Designing a minibinder against a Desulfobulbales AP2/ERF domain-containing protein

The binder covers a face of this AP2/ERF domain-containing protein that is built mostly from beta strands. Aromatic and other nonpolar side chains lie exposed there, with lysines and arginines among and around them. All structures and outcomes here are computed, and none has been tested experimentally.

Target sequence: MSMKIKGISRVAQESKNTYGWYVRITFQGRMHSKFFSDKKNGGNESALQAATAWRNQKEKEIGKPRTDQMMFSKSRGGTGVIGVLLNEKRERYEATWVTPEGKRGKTSVSIKKHGKKNAFNRACLIRQEKEALRLGL

Starting binder: DKEFFRRFNYINDNAKSHHDFLTKAIGLIDYMLAVQEFDGVQKYELNDIRSRAAALRANPKSPGAEDEFEQIVQALYMATLELAQ

A model of the two together, with the target as the first chain:
């Protein structure tokens, strides 16, 4: 399954048996990039997680705001990430998005099952993936 | 341009050593910059790859050299692939 995630491209060179994720970040006339091999990172999903973490950290280091995040949040349920809300009463993070067809989507991630930090991170990743699909990235 | 990607693939398939690959990669980048106008970010990207290739060629036994070689290969692959599309 091919996923389009902001600033991250799948590398699949079958003839060279080379698979991984390539991160490209453009900001202020400069480009920052890194390749994350599936093999060196423990598989496709682990390489994607590493690539995503590196992208997020690099954007922070260079001062680039995420286009899919905002600095402000509402006092109730706001997390500072667009499309990700904390439902305190039900103890879950909720990710929301719009499909390529224009329909609204929603899912939740249990805090009891995953822990608060992990539930938040999972909800953010789901939001990012769904938004990449909508934007055709 | 599909020609740049083809030339990258030929280099990647036929280079006899890391030094040979890096030398030919630098030559390809110099050729690209000579025959086509690129915007500022594209120029930055190509010059960054070129600089990394030259540095690794000059110091091929440094710690992390194998990882850096892979990074350069994939960076040039992606740069030339994006132009082919």
């Amino acid at each position: 399954m091919s996923m389009k995630i902001k600033g991250i491209s799948r590398v699949a060179q079958e003839s060279k048996n080379t698979y991984g994720w390539y991160v490209r970040i453009t900001f202020q006339g400069r480009m920052h990039s890194k390749f994350f091999s599936d093999k060196k990172n423990g598989g496709n999903e682990s390489a994607l997680q590493a690539a995503t973490a590196w992208r997020n950290q690099k954007e922070k280091e260079i001062g680039k705001p995420r286009t899919d995040q905002m600095m402000f949040s509402k006092s109730r349920g706001g997390t500072g990430v667009i499309g990700v809300l904390l439902n305190e009463k039900r103890e879950r993070y909720e990710a929301t998005w719009v499909t390529p067809e224009g329909k609204r989507g929603k899912t939740s991630v249990s805090i009891k099952k995953h822990g608060k930090k992990n539930a938040f991170n999972r909800a953010c990743l789901i939001r990012q993936e769904k938004e990449a699909l909508r934007l055709g990235l | 341009d599909k020609e740049f990607f083809r030339r990258f693939n030929y280099i990647n398939d036929n280079a006899k050593s890391h030094h040979d690959f890096l030398t030919k990669a630098i030559g390809l980048i110099d050729y690209m910059l000579a025959v086509q106008e690129f915007d500022g970010v594209q120029k930055y990207e190509l010059n960054d790859i070129r600089s990394r290739a030259a540095a690794l060629r000059a110091n091929p036994k440094s710690p992390g050299a194998e990882d850096e070689f892979e990074q350069i290969v994939q960076a040039l692959y992606m740069a030339t692939l994006e132009l082919a599309q």

The 85-residue binder meets the target with helix 1 (N12, D13), helix 3 (V41, Y44, E45) and helix 4 (D67 through E82). Mutations always refer to the binder. Each step is compared with the baseline, the best design so far.

Step 1 is D13Q/V41L. D13 forms a salt bridge with target K16, and V41 rests on target T26 and G29. Of the two designs, the baseline is predicted to be much the better binder. The variant has no reliable placement, possibly because glutamine gives up the charge pair or because leucine is too long for its site.

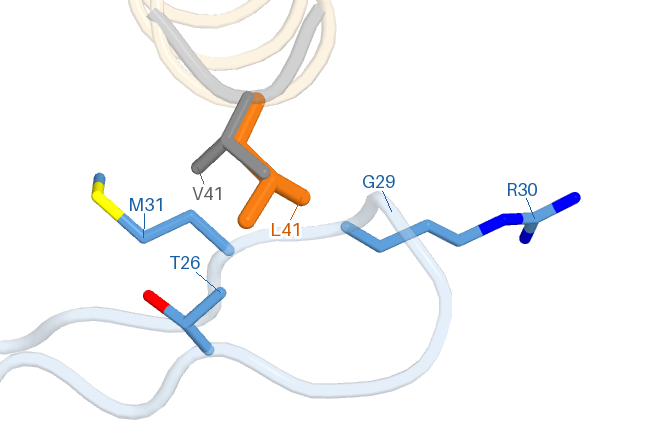
V41L overlaid on the baseline pose near target T26, G29, R30 and M31, with the old side chain gray, the new one orange and target residues blue. Here and below, any dashes link polar atoms that lie close in one sampled model; the description keeps to bonds found in a majority of the models.

Step 2 is A75R/E82R. A75 touches target Y22, and E82 pairs with target R24. Predicted binding trails the baseline badly, and no convincing complex forms. Both mutations bring positive charge to an already basic surface, which probably repels them.

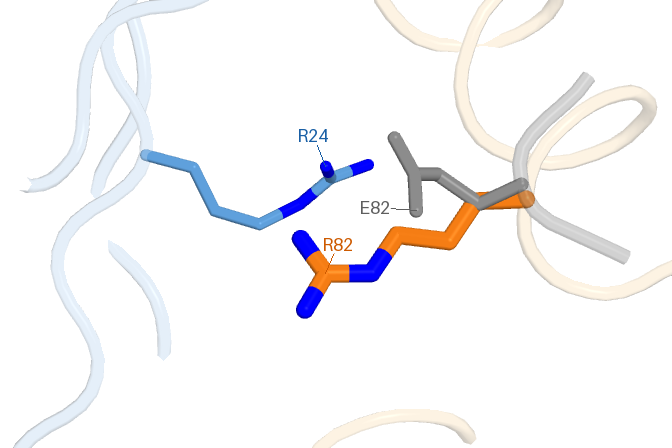
E82R overlaid on the baseline pose beside target R24.

Step 3, D13W/Y77E, replaces the partner of target K16 and a tyrosine lying on target V11 and Q13. Binding is expected to fall sharply. The variant's position is uncertain, and the cause could be the missing charge at 13, the missing ring at 77, or both.

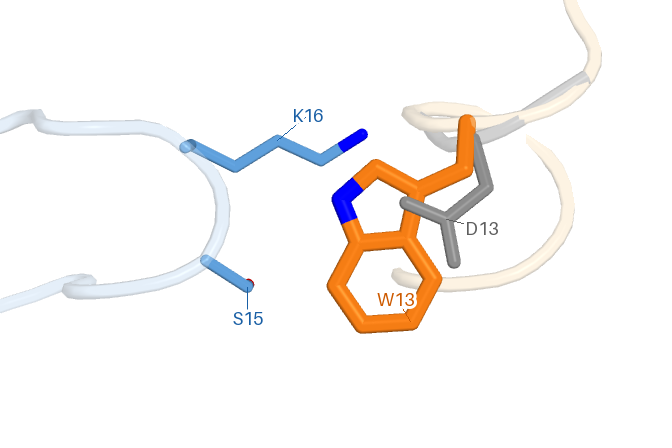
D13W overlaid on the baseline pose near target S15 and K16.

Step 4 is D67E/Q74L. D67 bridges to target K40, while Q74 hydrogen-bonds to target Q13 and leans on F35. By the model's reckoning, the variant is a far weaker binder, with no dependable pose. Glutamate keeps the charge but may misplace it, and leucine cannot make the hydrogen bond.

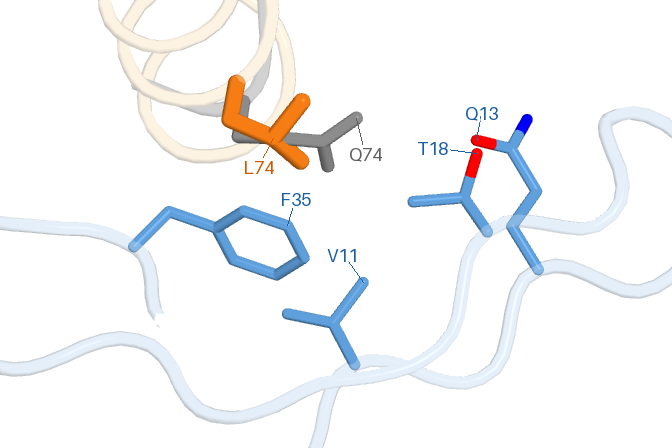
Q74L among target V11, Q13, T18 and F35.

Step 5 is E70W/A75F. E70 contacts target F35 and pairs with K40, and A75 sits against target Y22. The baseline is the better predicted binder by a wide margin. The variant finds no settled position, perhaps because the large rings crowd the strands while a salt bridge is lost.

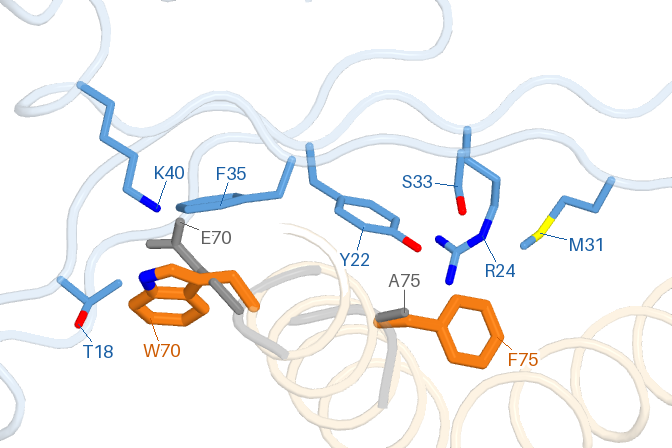
E70W/A75F overlaid on the baseline pose near target Y22, R24, F35 and K40.

Step 6 is E45D/M78E. E45 pairs with target R24 and touches M31, and M78 lies on target Y22. Modelled binding falls far short of the baseline, leaving no trustworthy contacts. A carboxylate is probably a poor substitute for methionine against a ring, and aspartate may be too short at 45.

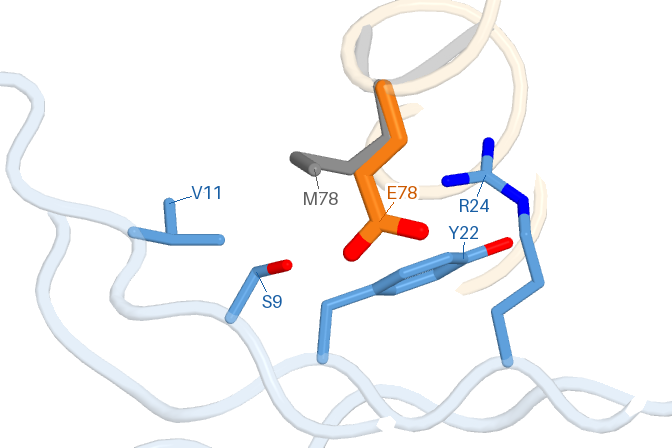
M78E overlaid on the baseline pose near target S9, V11, Y22 and R24.

Step 7, E45F/Y77T, changes the glutamate beside target R24 and M31 and the tyrosine over target V11 and Q13. Binding is expected to drop steeply. No clear binding mode emerges; phenylalanine lacks the charge, and threonine likely covers too little surface.

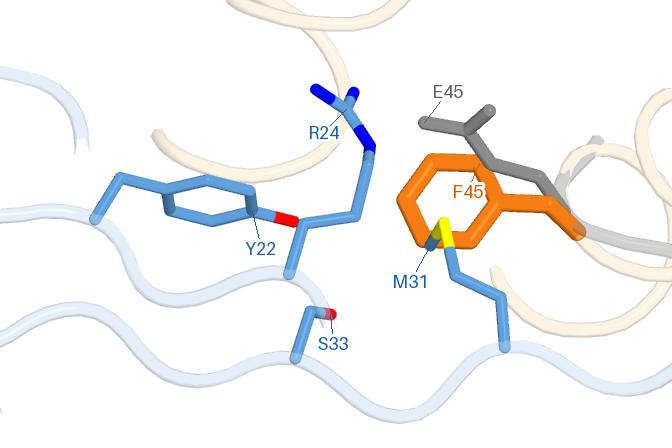
E45F overlaid on the baseline pose near target Y22, R24, M31 and S33.

Step 8, E45D/D67N, alters the salt-bridge partners of target R24 and K40. The model rates the variant a much weaker binder and cannot place it with confidence. Shortening one acid and neutralizing the other may loosen both pairings.

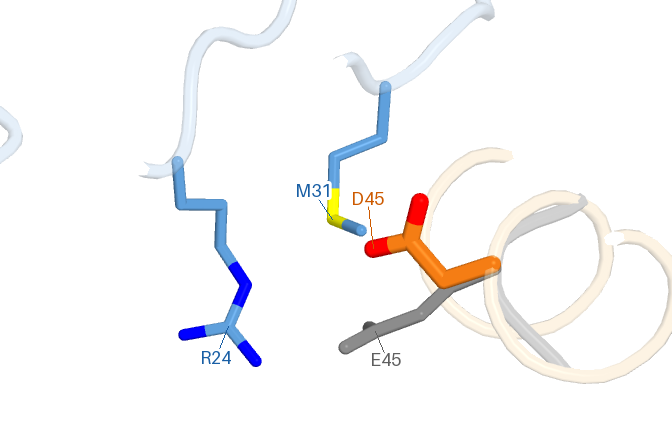
E45D overlaid on the baseline pose beside target R24 and M31.

Step 9 is R52A/E82R. R52 has no lasting contact with the target, whereas E82 pairs with target R24. The prediction strongly favors the baseline, and the variant's pose is unresolved. As in step 2, arginine facing arginine is the likely problem, though R52 could matter to the binder's fold.

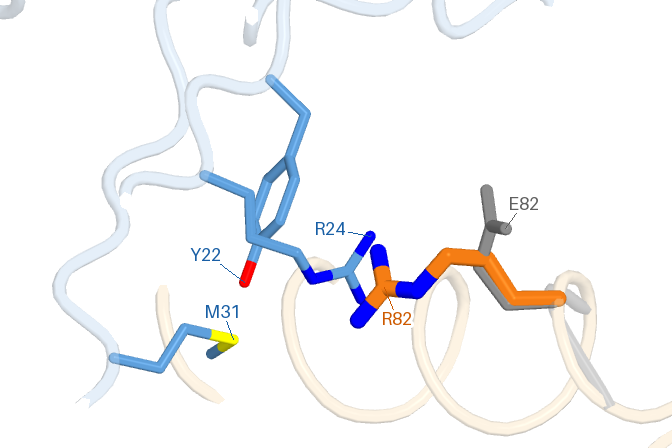
E82R overlaid on the baseline pose near target Y22, R24 and M31.

Step 10 is D39N/Q74M. D39 lies in a loop with no stable target contact, and Q74 meets target Q13 and F35. Predicted binding surpasses the baseline, so both mutations carry forward. M74 gives up the hydrogen bond and settles against target V11, T18 and F35, while A75 leaves target Y22. A flexible nonpolar chain plausibly suits this patch, although N39, still making no steady contact, may contribute indirectly.

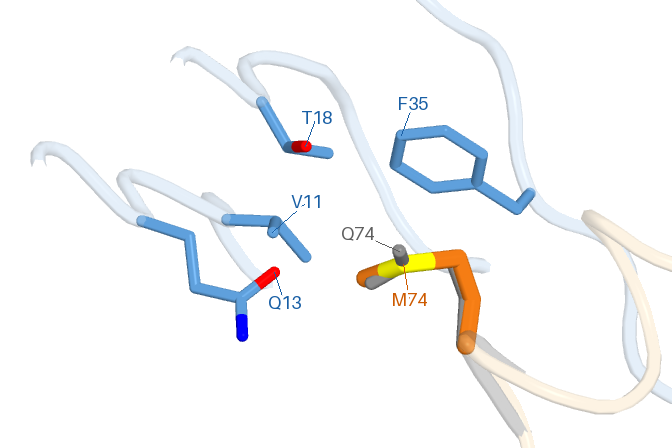
Q74M among target V11, Q13, T18 and F35.

Step 11 is D1S/E82D. D1 makes no regular contact, and E82 pairs with target R24. Binding is expected to increase, and this variant becomes the baseline. S1 has no steady partner either, and D82 keeps the salt bridge while E45 loses its own to R24. The shorter acid may hold that arginine more favorably, but the contacts do not clearly explain the gain.

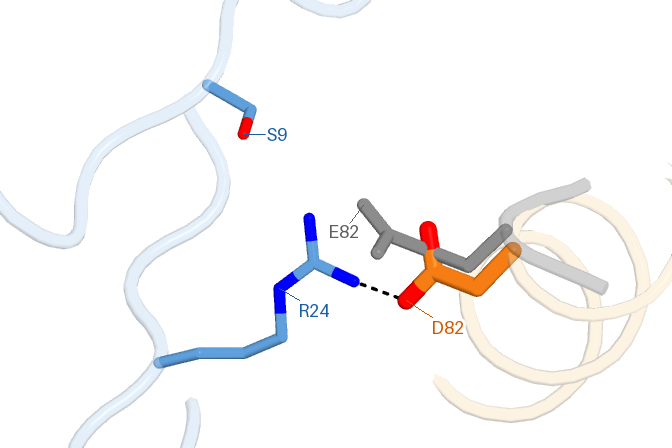
E82D beside target S9 and R24.

Step 12 is N12D/S62A. N12 has a backbone hydrogen bond with target K16, and S62 is a loop residue without a consistent contact. By the model's reckoning, the variant is a weaker binder, and the baseline stands. Yet D12 touches K16 and forms a salt bridge with it, binder N9 hydrogen-bonds to the same lysine, and E45 regains target R24. These contacts leave the loss unexplained; either mutation might disturb the binder's own structure.

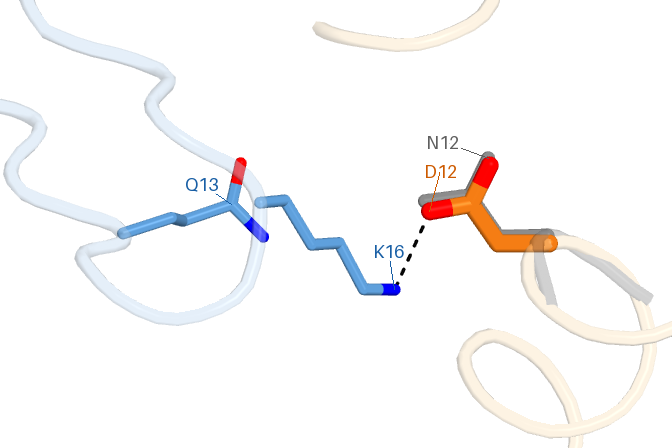
N12D near target Q13 and K16.

Step 13 is Y44W/M78Y. Y44 lies against target R30 and M31, and M78 now touches target Y22 and R24. The baseline is by far the better predicted binder. W44 keeps the same partners, Y78 additionally reaches target S9 and V11, and M74 shifts from target T18 to Y22. The larger rings may push helix 4 away from its best fit despite touching more of the target.

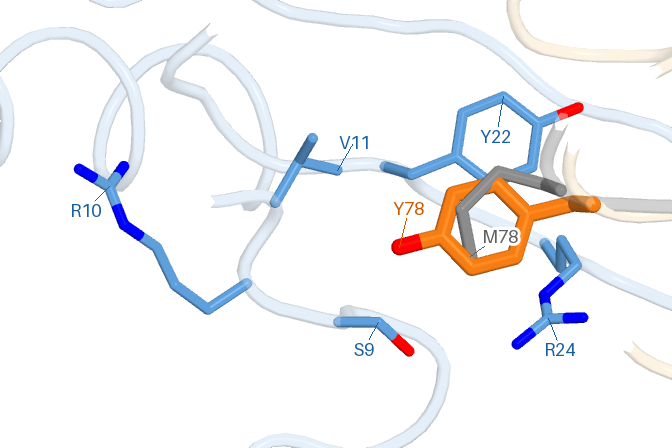
M78Y among target S9, R10, V11, Y22 and R24.

Step 14, D67E/M74H, changes the partner of target K40 and the methionine on target V11, T18 and F35. Computed binding lags far behind the baseline, with no reliable pose. Histidine may be too polar and rigid here, but D67E also appears in step 4 and could account for both losses.

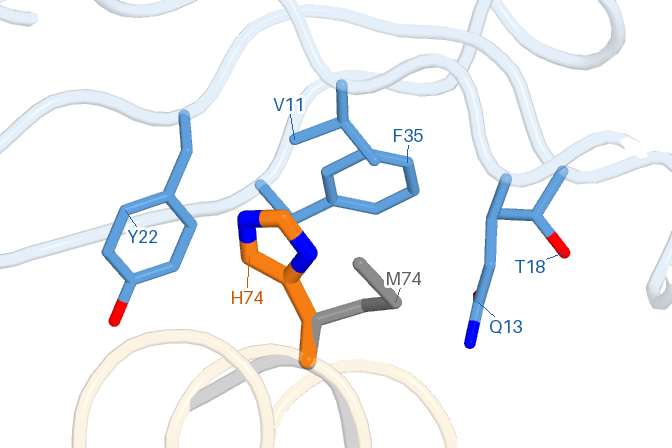
M74H overlaid on the baseline pose near target V11, Q13, T18, Y22 and F35.

Step 15 is V41E/M74I. V41 now contacts target T26, G29 and M31, and M74 covers target V11, T18 and F35. Binding is expected to decrease. E41 keeps T26 and G29 but loses M31, and I74 trades T18 for Y22. Binder E45 regains target R24, and A75 returns to target Y22. Branched isoleucine may fit less well than methionine, or the charge at 41 may be costly.

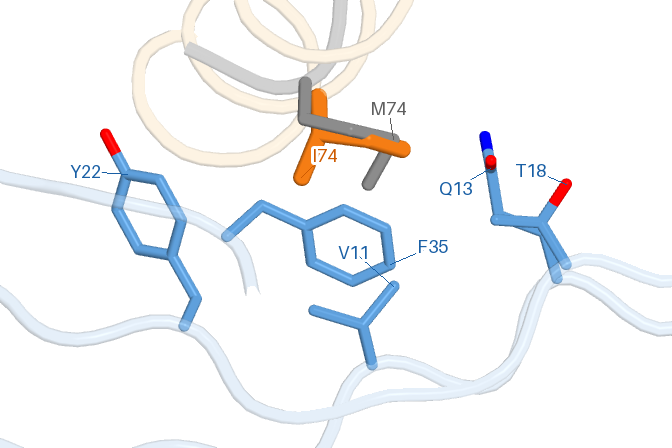
M74I among target V11, Q13, T18, Y22 and F35.

Step 16 is Y44E/M78L. Y44 covers target R30 and M31, and M78 meets target Y22 and R24. The model makes this a far weaker binder with no firm placement. Glutamate might pair with R30, but it sacrifices the ring's packing, and leucine may lack methionine's reach.

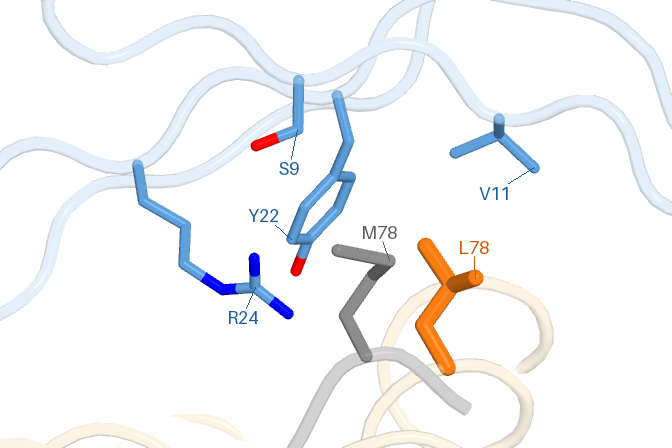
M78L overlaid on the baseline pose near target S9, V11, Y22 and R24.

Step 17 is V41R/Q71E. V41 sits on target T26, G29 and M31, while Q71 rests on target F35 and hydrogen-bonds to its backbone. The baseline is predicted to bind much better, and the variant's pose is uncertain. Arginine is probably too bulky and positive near target R30, and glutamate cannot donate a hydrogen bond as glutamine can.

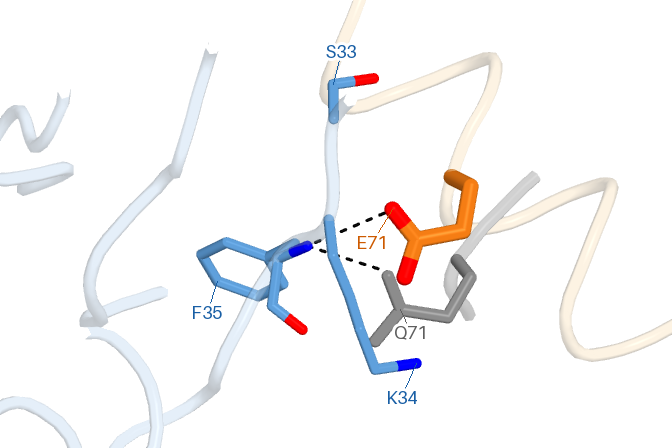
Q71E overlaid on the baseline pose near target S33, K34 and F35.

Step 18, V41A/D67S, shrinks the valine on target T26, G29 and M31 and the aspartate paired with target K40. Predicted binding trails the baseline greatly, with no credible complex. Alanine likely leaves a gap, and serine cannot form the salt bridge.

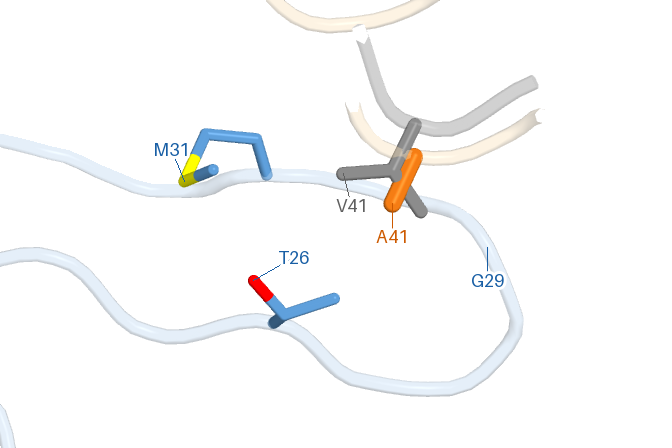
V41A overlaid on the baseline pose near target T26, G29 and M31.

The best design comes from step 11 and carries D1S/D39N/Q74M/E82D. It is predicted to bind better than the starting binder, through a confidently modelled interface.

Final binder: SKEFFRRFNYINDNAKSHHDFLTKAIGLIDYMLAVQEFNGVQKYELNDIRSRAAALRANPKSPGAEDEFEQIVMALYMATLDLAQ

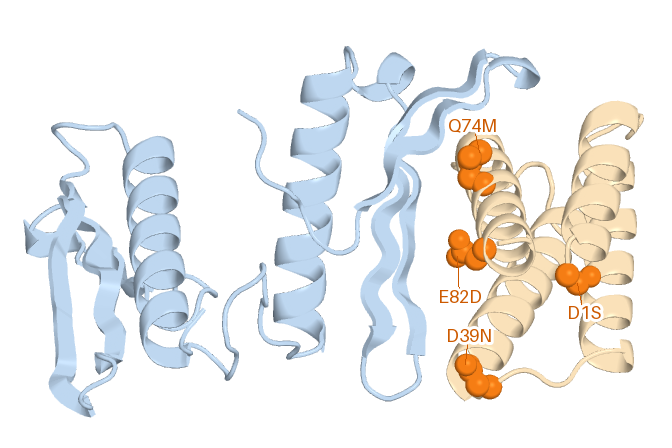
The final complex, with the target pale blue, the binder pale orange and side chains that differ from the start as orange spheres.

The predictions favor a binder that packs closely on this target's strands and answers its basic residues with acids. Helix 4 carries most of the interface. It favors flexible methionines at 74, over target V11, T18 and F35, and at 78, over target Y22 and R24. Alongside them, Q71 hydrogen-bonds to the backbone of target F35, and Y77 covers target Q13. Helix 3 supplies a compact valine at 41 for target T26, G29 and M31, a tyrosine at 44 for R30 and M31, and E45 against M31. The favored charge pairs are binder D13 with target K16, which N12 also holds, D67 and E70 with K40, and D82 with R24.

The predictions disfavor positive charge facing R24, loss or lengthening of the aspartate at 67, charged residues at packing positions, and larger rings where the fit is already close. Extra contacts alone do not ensure better predicted binding. Because every mutation is tested with a partner, each of these preferences remains an inference.